Scientist: The target is an HTH merR-type domain-containing protein from Alphaproteobacteria: MARSRHVYTLKEVAALIGENLELIEEVTANSDNIIDGEMIHVSDGSEYGTRALTQDGVECLQDLLADIRTWDGGIRAFLVGEQCDPGMIERVMADEKKR

The starting nanobody is: EVQLVESGGGLVQPGGSLTLSCAASGFTFSSYIMAWYRQAPGKKRELVAGVSTDGNPMYMDSVKGRFTISRDNAKNSVYLQMNSLRAEDTAVYYCAAIEEEDEYSFYHYWGQGTLVTVSS

Modelled complex:
Amino acid sequence: MARSRHVYTLKEVAALIGENLELIEEVTANSDNIIDGEMIHVSDGSEYGTRALTQDGVECLQDLLADIRTWDGGIRAFLVGEQCDPGMIERVMADEKKR
Amino acid sequence: EVQLVESGGGLVQPGGSLTLSCAASGFTFSSYIMAWYRQAPGKKRELVAGVSTDGNPMYMDSVKGRFTISRDNAKNSVYLQMNSLRAEDTAVYYCAAIEEEDEYSFYHYWGQGTLVTVSS
């Protein structure tokens, strides 16, 4: 059986795994957070392009988010530590509260 | 009102096949990402496969090559073809519709679930 390695935009990933898109964007902004070769920058004609994950990258992301949630201060402390915009942090935490 | 009704679950031997169906109503079906999730006893619900509004599928590693998700927008239905079933595929399978109208936020609507048991 031939297997193709599909890639999925961060928006598709956020929708399917039930995560906030801004959180996903922050976590994946540092390529060290995703296993080597599992995140792809797709040039789509826009100035910044689009990031995408392989299936293995999605699973890595899910594991990492679960781990961050066990840290002192959880998602909020992670975002503060990454020096994220306070407005963005509050938007992410509003979604996190719905979990 | 959003309704998702799963069907097709049952008892099957290892190596066997089943097709799950999910009939949807109460929303503009073509505008929603559709997905199958499953929950085995004592475990958290997990994504199995999803299909975008454009028909682009996503599969978790545990089912790649064995499961095929598809959607039929004319029939407001999503399907999961499950082949080469294994004991670890035993779970309640849930259909979900995901509203993607908000750039950063998503809502999940769930069906009642259909049980798949894979046993010798």
């Amino acid at each position: 059986m031939a297997r193709s390695r599909h890639v999925y935009t961060l928006k598709e990933v956020a929708a399917l795994i039930g995560e906030n898109l801004e959180l996903i964007e922050e976590v994946t902004a540092n390529s060290d957070n995703i296993i080597d070769g599992e995140m792809i920058h797709v040039s789509d004609g826009s100035e910044y392009g689009t990031r995408a994950l392989t299936q293995d990258g999605v699973e890595c992301l899910q594991d990492l988010l679960a781990d961050i949630r066990t840290w002192d201060g959880g998602i909020r402390a992670f975002l503060v530590g990454e020096q994220c915009d306070p407005g963005m942090i509050e938007r992410v935490m509003a979604d996190e509260k719905k979990r | 009102e959003v309704q998702l009704v799963e069907s097709g679950g049952g008892l099957v031997q290892p190596g066997g096949s089943l097709t799950l169906s999910c009939a949807a109503s109460g929303f503009t079906f073509s505008s929603y990402i559709m997905a199958w999730y499953r929950q085995a006893p004592g475990k958290k619900r997990e994504l199995v496969a999803g299909v975008s509004t454009d028909g682009n599928p996503m599969y978790m590693d545990s089912v790649k090559g064995r499961f095929t998700i598809s959607r039929d927008n004319a029939k407001n239905s999503v399907y999961l073809q499950m082949n080469s079933l294994r004991a670890e595929d035993t779970a309640v399978y849930y259909c979900a519709a995901i509203e993607e109208e908000d750039e950063y936020s998503f809502y999940h609507y769930w069906g009642q679930g259909t049980l798949v048991t894979v046993s010798s």

Colleague: All structures and outcomes here come from prediction, not from measured binding.

Scientist: Numbering each chain sequentially, what happens with isoleucine in place of Met58 and isoleucine in place of Phe106 on the binder?

Colleague: The pair is computed to be strongly unfavorable. Met58, in CDR2, rests against target Tyr8 and Leu16, while Phe106, in CDR3, covers target Lys11, Ala14 and Ala15. Branched side chains may fit these surfaces poorly, but the variant has no reliable placement to inspect.

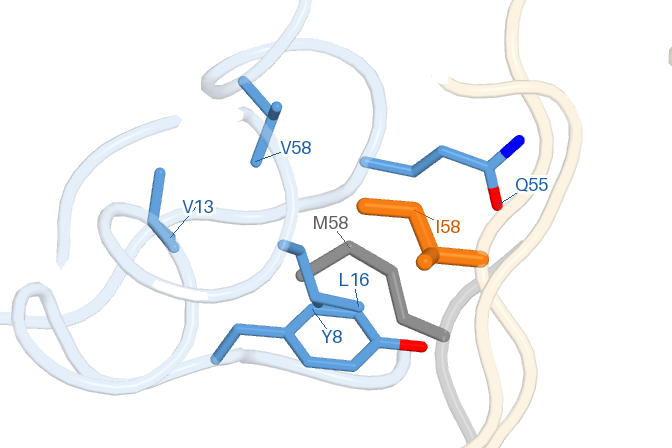
Isoleucine (orange) in place of Met58 (gray), with target Tyr8, Leu16 and Gln55 in blue. In every panel, a dashed line is a polar contact in that particular model; the discussion ignores those that don't recur across predictions.

Scientist: And tyrosine in place of Met58, with valine in place of Glu103?

Colleague: That is computed to be unfavorable. Glu103, in CDR3, only grazes target Lys11 and Leu21. Tyrosine might crowd the methionine's site, though the new binding arrangement is too uncertain to tell.

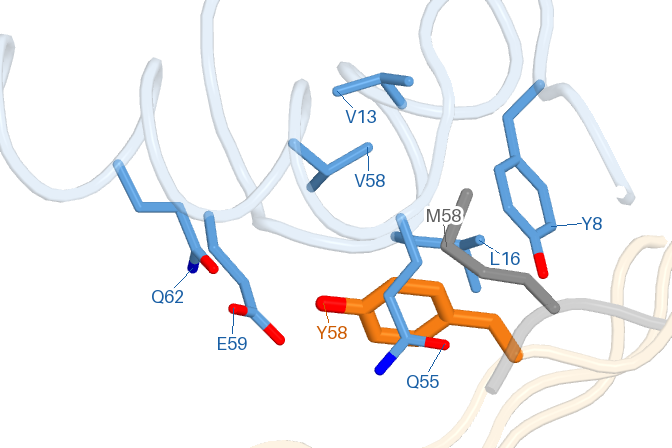
Tyrosine in place of Met58, with target Tyr8, Leu16 and Val58.

Scientist: What about leucine in place of Met58, serine in place of Glu100 and threonine in place of Ser105?

Colleague: The computed effect is about neutral, so the starting sequence remains the working design. Leu58 meets target Tyr8, Gln55 and Val58. In CDR3, Ser100 hydrogen-bonds to target Lys11, which glutamate only brushes, and Thr105 loses a faint contact with target Asp95. These contacts and others gained elsewhere bring no clear advantage.

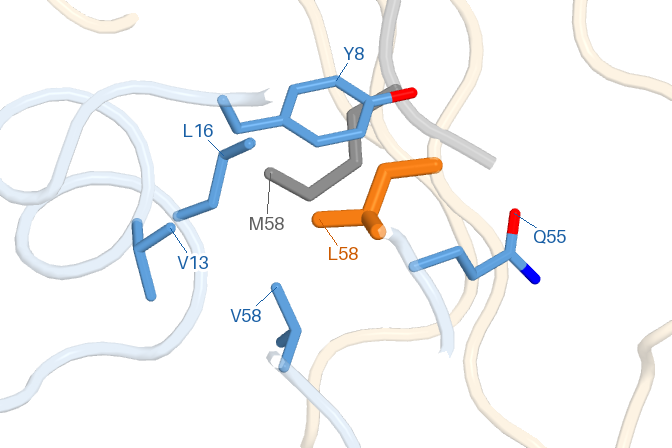
Leucine in place of Met58, with target Tyr8, Gln55 and Val58.

Scientist: Suppose leucine in place of Met58 comes with proline in place of Glu100?

Colleague: This too is computed to be roughly neutral. Leucine keeps target Tyr8 and Leu16 and adds Gln55 and Val58, while proline just skims target Lys11. Leucine seems an acceptable hydrophobic substitute for methionine.

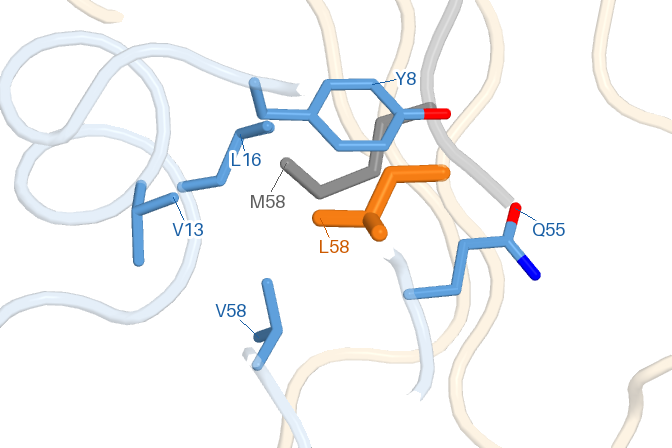
Leucine in place of Met58, with target Tyr8, Leu16 and Val58.

Scientist: How about glutamate in place of Phe106, tryptophan in place of Tyr107 and tryptophan in place of His108?

Colleague: This CDR3 step is computed to be very unfavorable, with no dependable pose. Tyr107 has no lasting target contact, but His108 hydrogen-bonds to the backbone of target Ala15. Losing that bond could hurt, as could putting a charge where Phe106 covers the target's alanines.

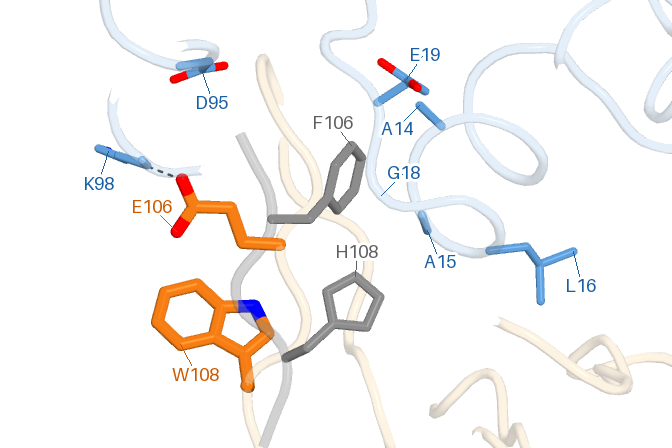
Glutamate in place of Phe106 and tryptophan in place of His108, with target Ala14 and Ala15.

Scientist: And leucine in place of Phe106, with glycine in place of His108?

Colleague: Again the computed result is strongly unfavorable, and the binder's position is unresolved. Leucine lacks the broad aromatic face and glycine has no side chain for hydrogen bonding, so either might loosen the hold around target Ala15.

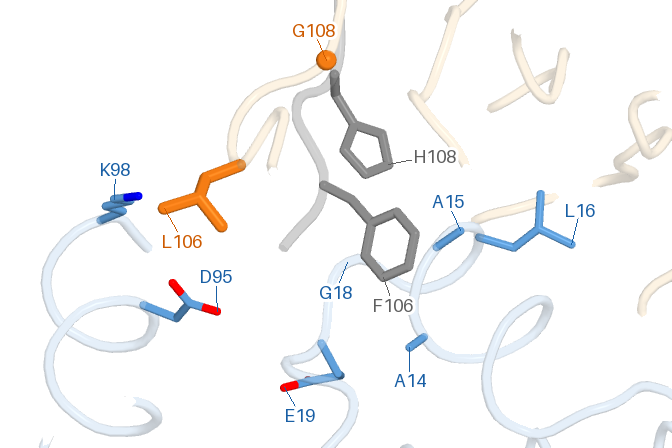
Leucine in place of Phe106 and glycine in place of His108, overlaid on the earlier pose, with target Ala14 and Ala15.

Scientist: In CDR2, what comes of isoleucine in place of Asn56 and isoleucine in place of Tyr59?

Colleague: They are computed to be favorable, and both enter the working design. Ile56 settles against target His6, which asparagine only brushes, so added nonpolar contact may help. Position 59 loses its backbone hydrogen bond to target Gln55 in this model. Neither mutation can be credited alone.

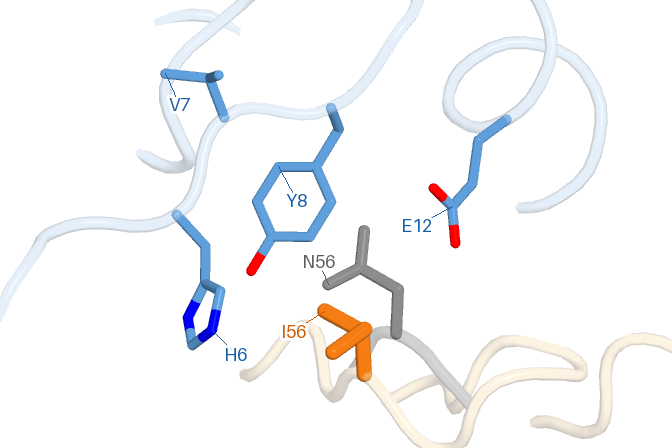
Isoleucine in place of Asn56, with target His6 and Tyr8.

Scientist: Next, tyrosine in place of Gly50, phenylalanine in place of Tyr104 and tyrosine in place of Phe106?

Colleague: That combination is computed to be highly unfavorable. The binder adopts a different pose, with Tyr50 of CDR2 against target Pro86, Ile89 and Glu90. Position 104 leaves target Leu21 and Glu22, and position 106 leaves the target's alanines. Gly50 lies close to target Leu16, perhaps with no room for a ring.

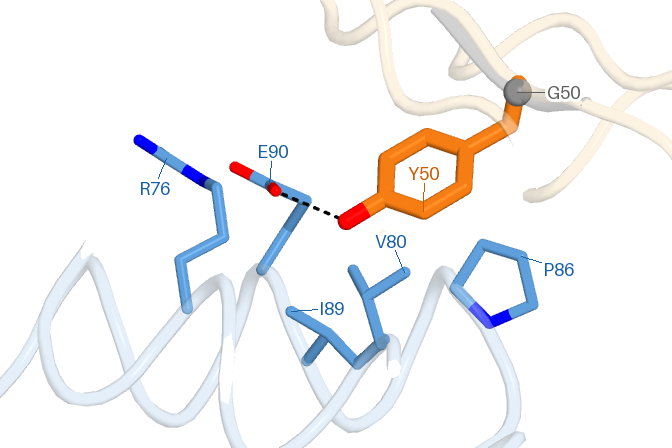
Tyrosine in place of Gly50, with the old binder overlaid on the new pose beside target Pro86, Ile89 and Glu90.

Scientist: What about threonine in place of Ser52, leucine in place of Met58 and arginine in place of Tyr107?

Colleague: The step is computed to be favorable, and all three carry forward. Thr52, in CDR2, lightly touches target Tyr8 as well as Glu12. Leu58 trades target Val58 for Gln55, and binder Ile33 gains contact with target Glu12. Arg107 has no steady target partner. A closer fit around target Tyr8 and Glu12 is one possible reason.

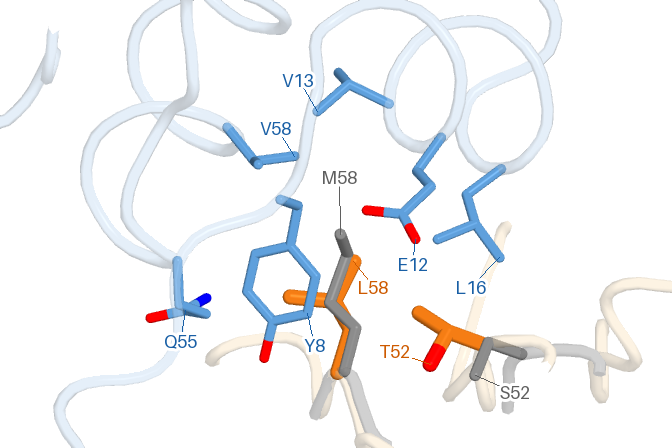
Leucine in place of Met58 and threonine in place of Ser52, with target Tyr8, Glu12 and Gln55.

Scientist: And asparagine in place of Asp102, with threonine in place of Ser105?

Colleague: Computed to be favorable, this CDR3 pair joins the working design. Thr105 lies against target Asp95, which serine scarcely reaches, perhaps thanks to its extra methyl group. Position 102 has no stable target contact either way, though removing its charge might matter. The gain comes despite binder Glu101 losing a salt bridge to target Lys98.

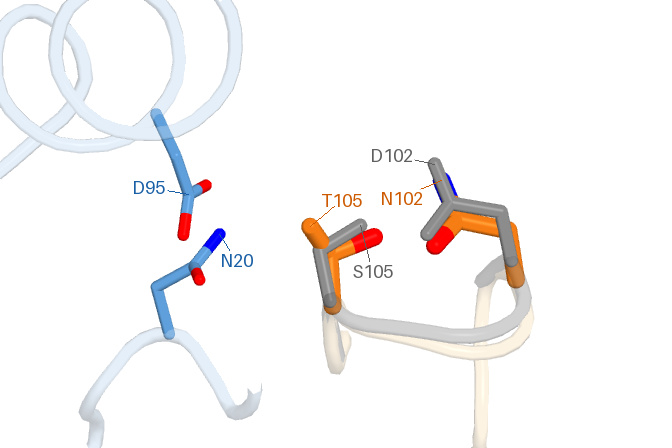
Threonine in place of Ser105 and asparagine in place of Asp102, with target Asn20 and Asp95.

Scientist: How do leucine in place of Glu100 and arginine in place of Thr105 fare?

Colleague: They are computed to be strongly unfavorable. In the working design, Glu100 now forms a salt bridge with target Lys11; leucine keeps the contact but cannot pair charges. Arg105 loses target Asp95, and binder Tyr104 loses its backbone hydrogen bond to target Leu21. Any of these losses could contribute.

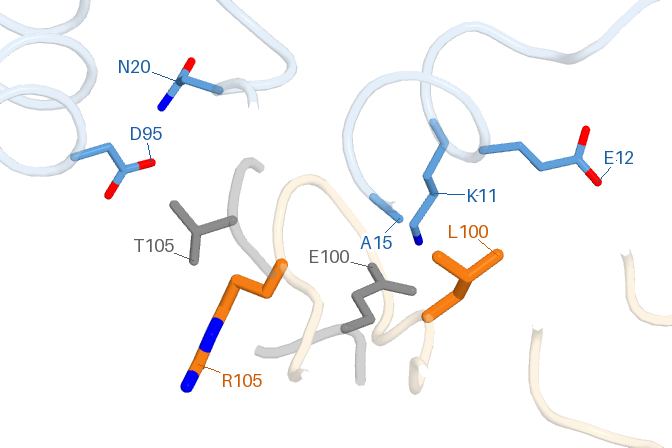
Leucine in place of Glu100 and arginine in place of Thr105, with target Lys11 and Asp95.

Scientist: What of aspartate in place of Leu58 and asparagine in place of Tyr104?

Colleague: The computed outcome is very unfavorable, without a trustworthy pose. Leu58 normally contacts target Tyr8 and Gln55, and Tyr104 lies over target Leu21 and Glu22. Small polar side chains probably cannot replace that packing.

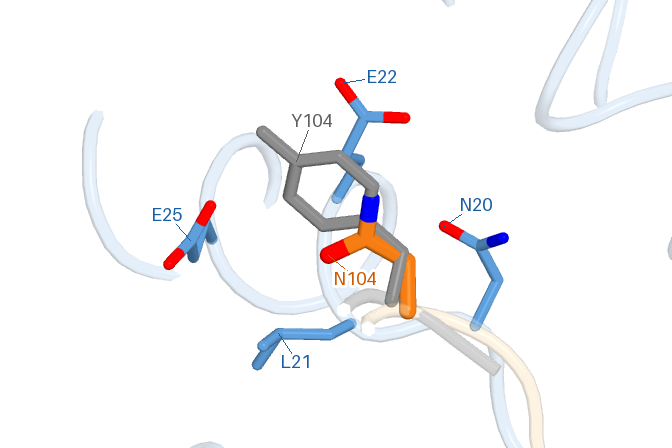
Asparagine in place of Tyr104, with target Leu21 and Glu22.

Scientist: Then tyrosine in place of Ile59, with serine in place of Glu100?

Colleague: This is computed to be highly unfavorable. Both residues at 59 now make the backbone hydrogen bond to target Gln55, but serine gives up the salt bridge to target Lys11, and binder Ile98 loses target Leu16. Serine's earlier tolerance may reflect a background in which Glu100 has no bridge to lose.

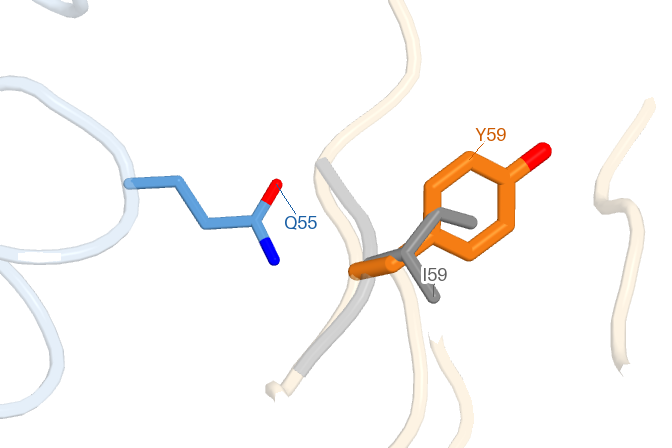
Tyrosine in place of Ile59, with target Gln55.

Scientist: Consider tyrosine in place of Glu100, glutamine in place of Phe106 and methionine in place of His108.

Colleague: Together they are computed to be strongly unfavorable. Tyr100 hydrogen-bonds to the target backbone at Lys11 and Glu12, and Gln106 does so at Ala14 and Glu19. Met108 rests on target Gly18. These additions apparently cannot repay the lost salt bridge, phenylalanine packing and histidine hydrogen bond.

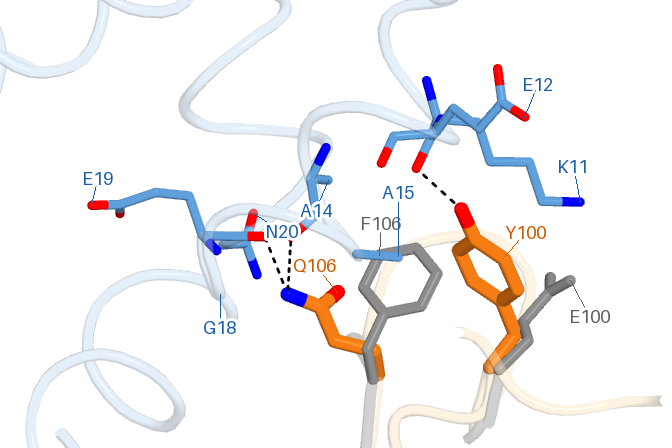
Glutamine in place of Phe106 and tyrosine in place of Glu100, with target Lys11, Ala14 and Ala15.

Scientist: What happens with lysine in place of Thr52 and aspartate in place of Glu100?

Colleague: The step is computed to be very unfavorable. Lys52 gains a salt bridge to target Glu12 and a hydrogen bond to the backbone of target Val7, and Asp100 still bridges to target Lys11. However, the shorter acid loses its packing there, binder Tyr104 slips off target Leu21, and binder Lys44 approaches the similarly charged target Arg99. Those costs may outweigh the gains.

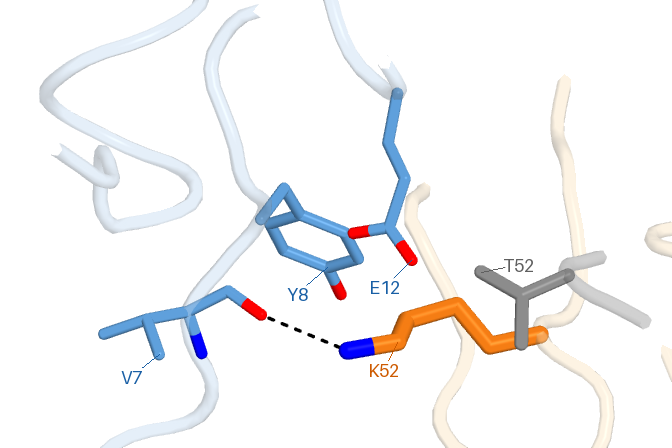
Lysine in place of Thr52, with target Val7, Tyr8 and Glu12.

Scientist: And phenylalanine in place of Thr52, with tyrosine in place of Ile59?

Colleague: That pair is computed to be strongly unfavorable. Phe52 extends beyond target Tyr8 to Glu12 and Leu16, but binder Ile33 loses those last two contacts, suggesting that the ring displaces it. Binder Glu100 also stops packing against target Lys11, while position 59 keeps its backbone bond.

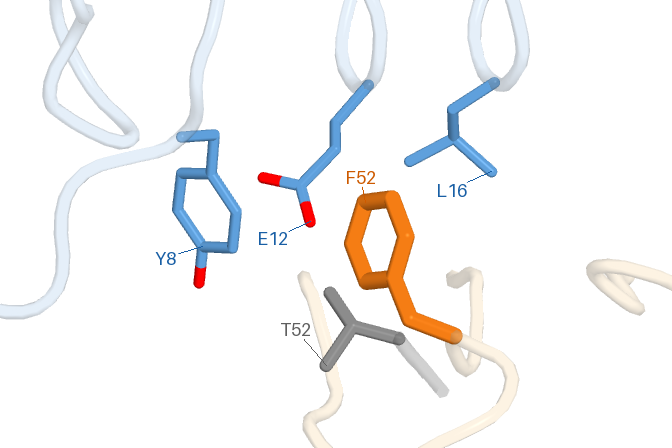
Phenylalanine in place of Thr52, with target Tyr8, Glu12 and Leu16.

Scientist: How about serine in place of Ile56, methionine in place of Leu58 and tyrosine in place of Ile59?

Colleague: The computed effect is unfavorable. Ile56 leans on target His6 and Tyr8, whereas serine only grazes His6. Met58 contacts target Tyr8, Leu16 and Val58, Tyr59 keeps the backbone bond, and binder Thr52 shifts from target Tyr8 to Glu12. Thinner packing around the two target rings may be responsible.

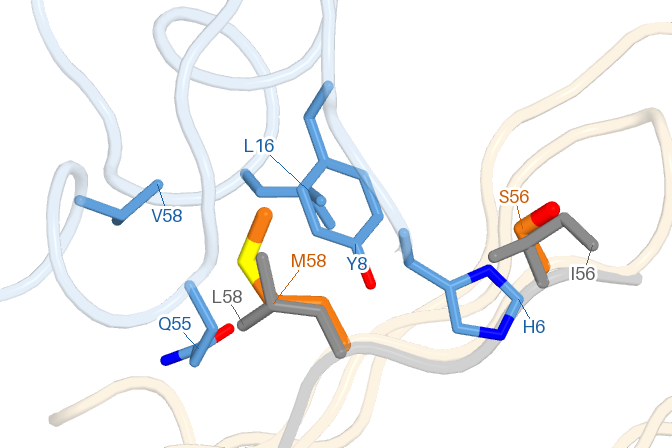
Methionine in place of Leu58 and serine in place of Ile56, with target His6, Tyr8 and Leu16.

Scientist: Which design comes out best overall?

Colleague: The working design carrying Thr52, Ile56, Leu58, Ile59, Asn102, Thr105 and Arg107. It is computed to be far more favorable than the start, with moderate confidence in its interface. Its sequence is: EVQLVESGGGLVQPGGSLTLSCAASGFTFSSYIMAWYRQAPGKKRELVAGVTTDGIPLIMDSVKGRFTISRDNAKNSVYLQMNSLRAEDTAVYYCAAIEEENEYTFRHYWGQGTLVTVSS

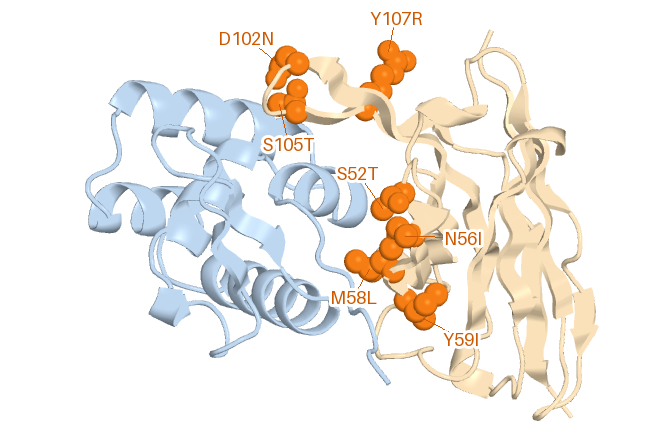
The final complex, with the target pale blue, the binder pale orange and side chains that differ from the start as orange spheres.

Scientist: So what does this target want from a binder?

Colleague: The predictions favor moderately sized CDR2 side chains around target His6, Tyr8 and Gln55: threonine at 52 and aliphatic residues at 56, 58 and 59. In CDR3 they favor Glu100 paired with target Lys11, Tyr104 over target Leu21 and Glu22, Thr105 against target Asp95, and Phe106 with His108 around target Ala15. Binder Ile33, Tyr37, Leu47 and Ile98 surround target Leu16, though none is varied here.

The predictions argue against bulk at 50 or 52, charge at 58, and replacing Tyr104, Phe106, His108 or a salt-bridged Glu100. Because the mutations come in groups, each preference is an inference. New hydrogen bonds or salt bridges seem a poor trade when they cost existing packing.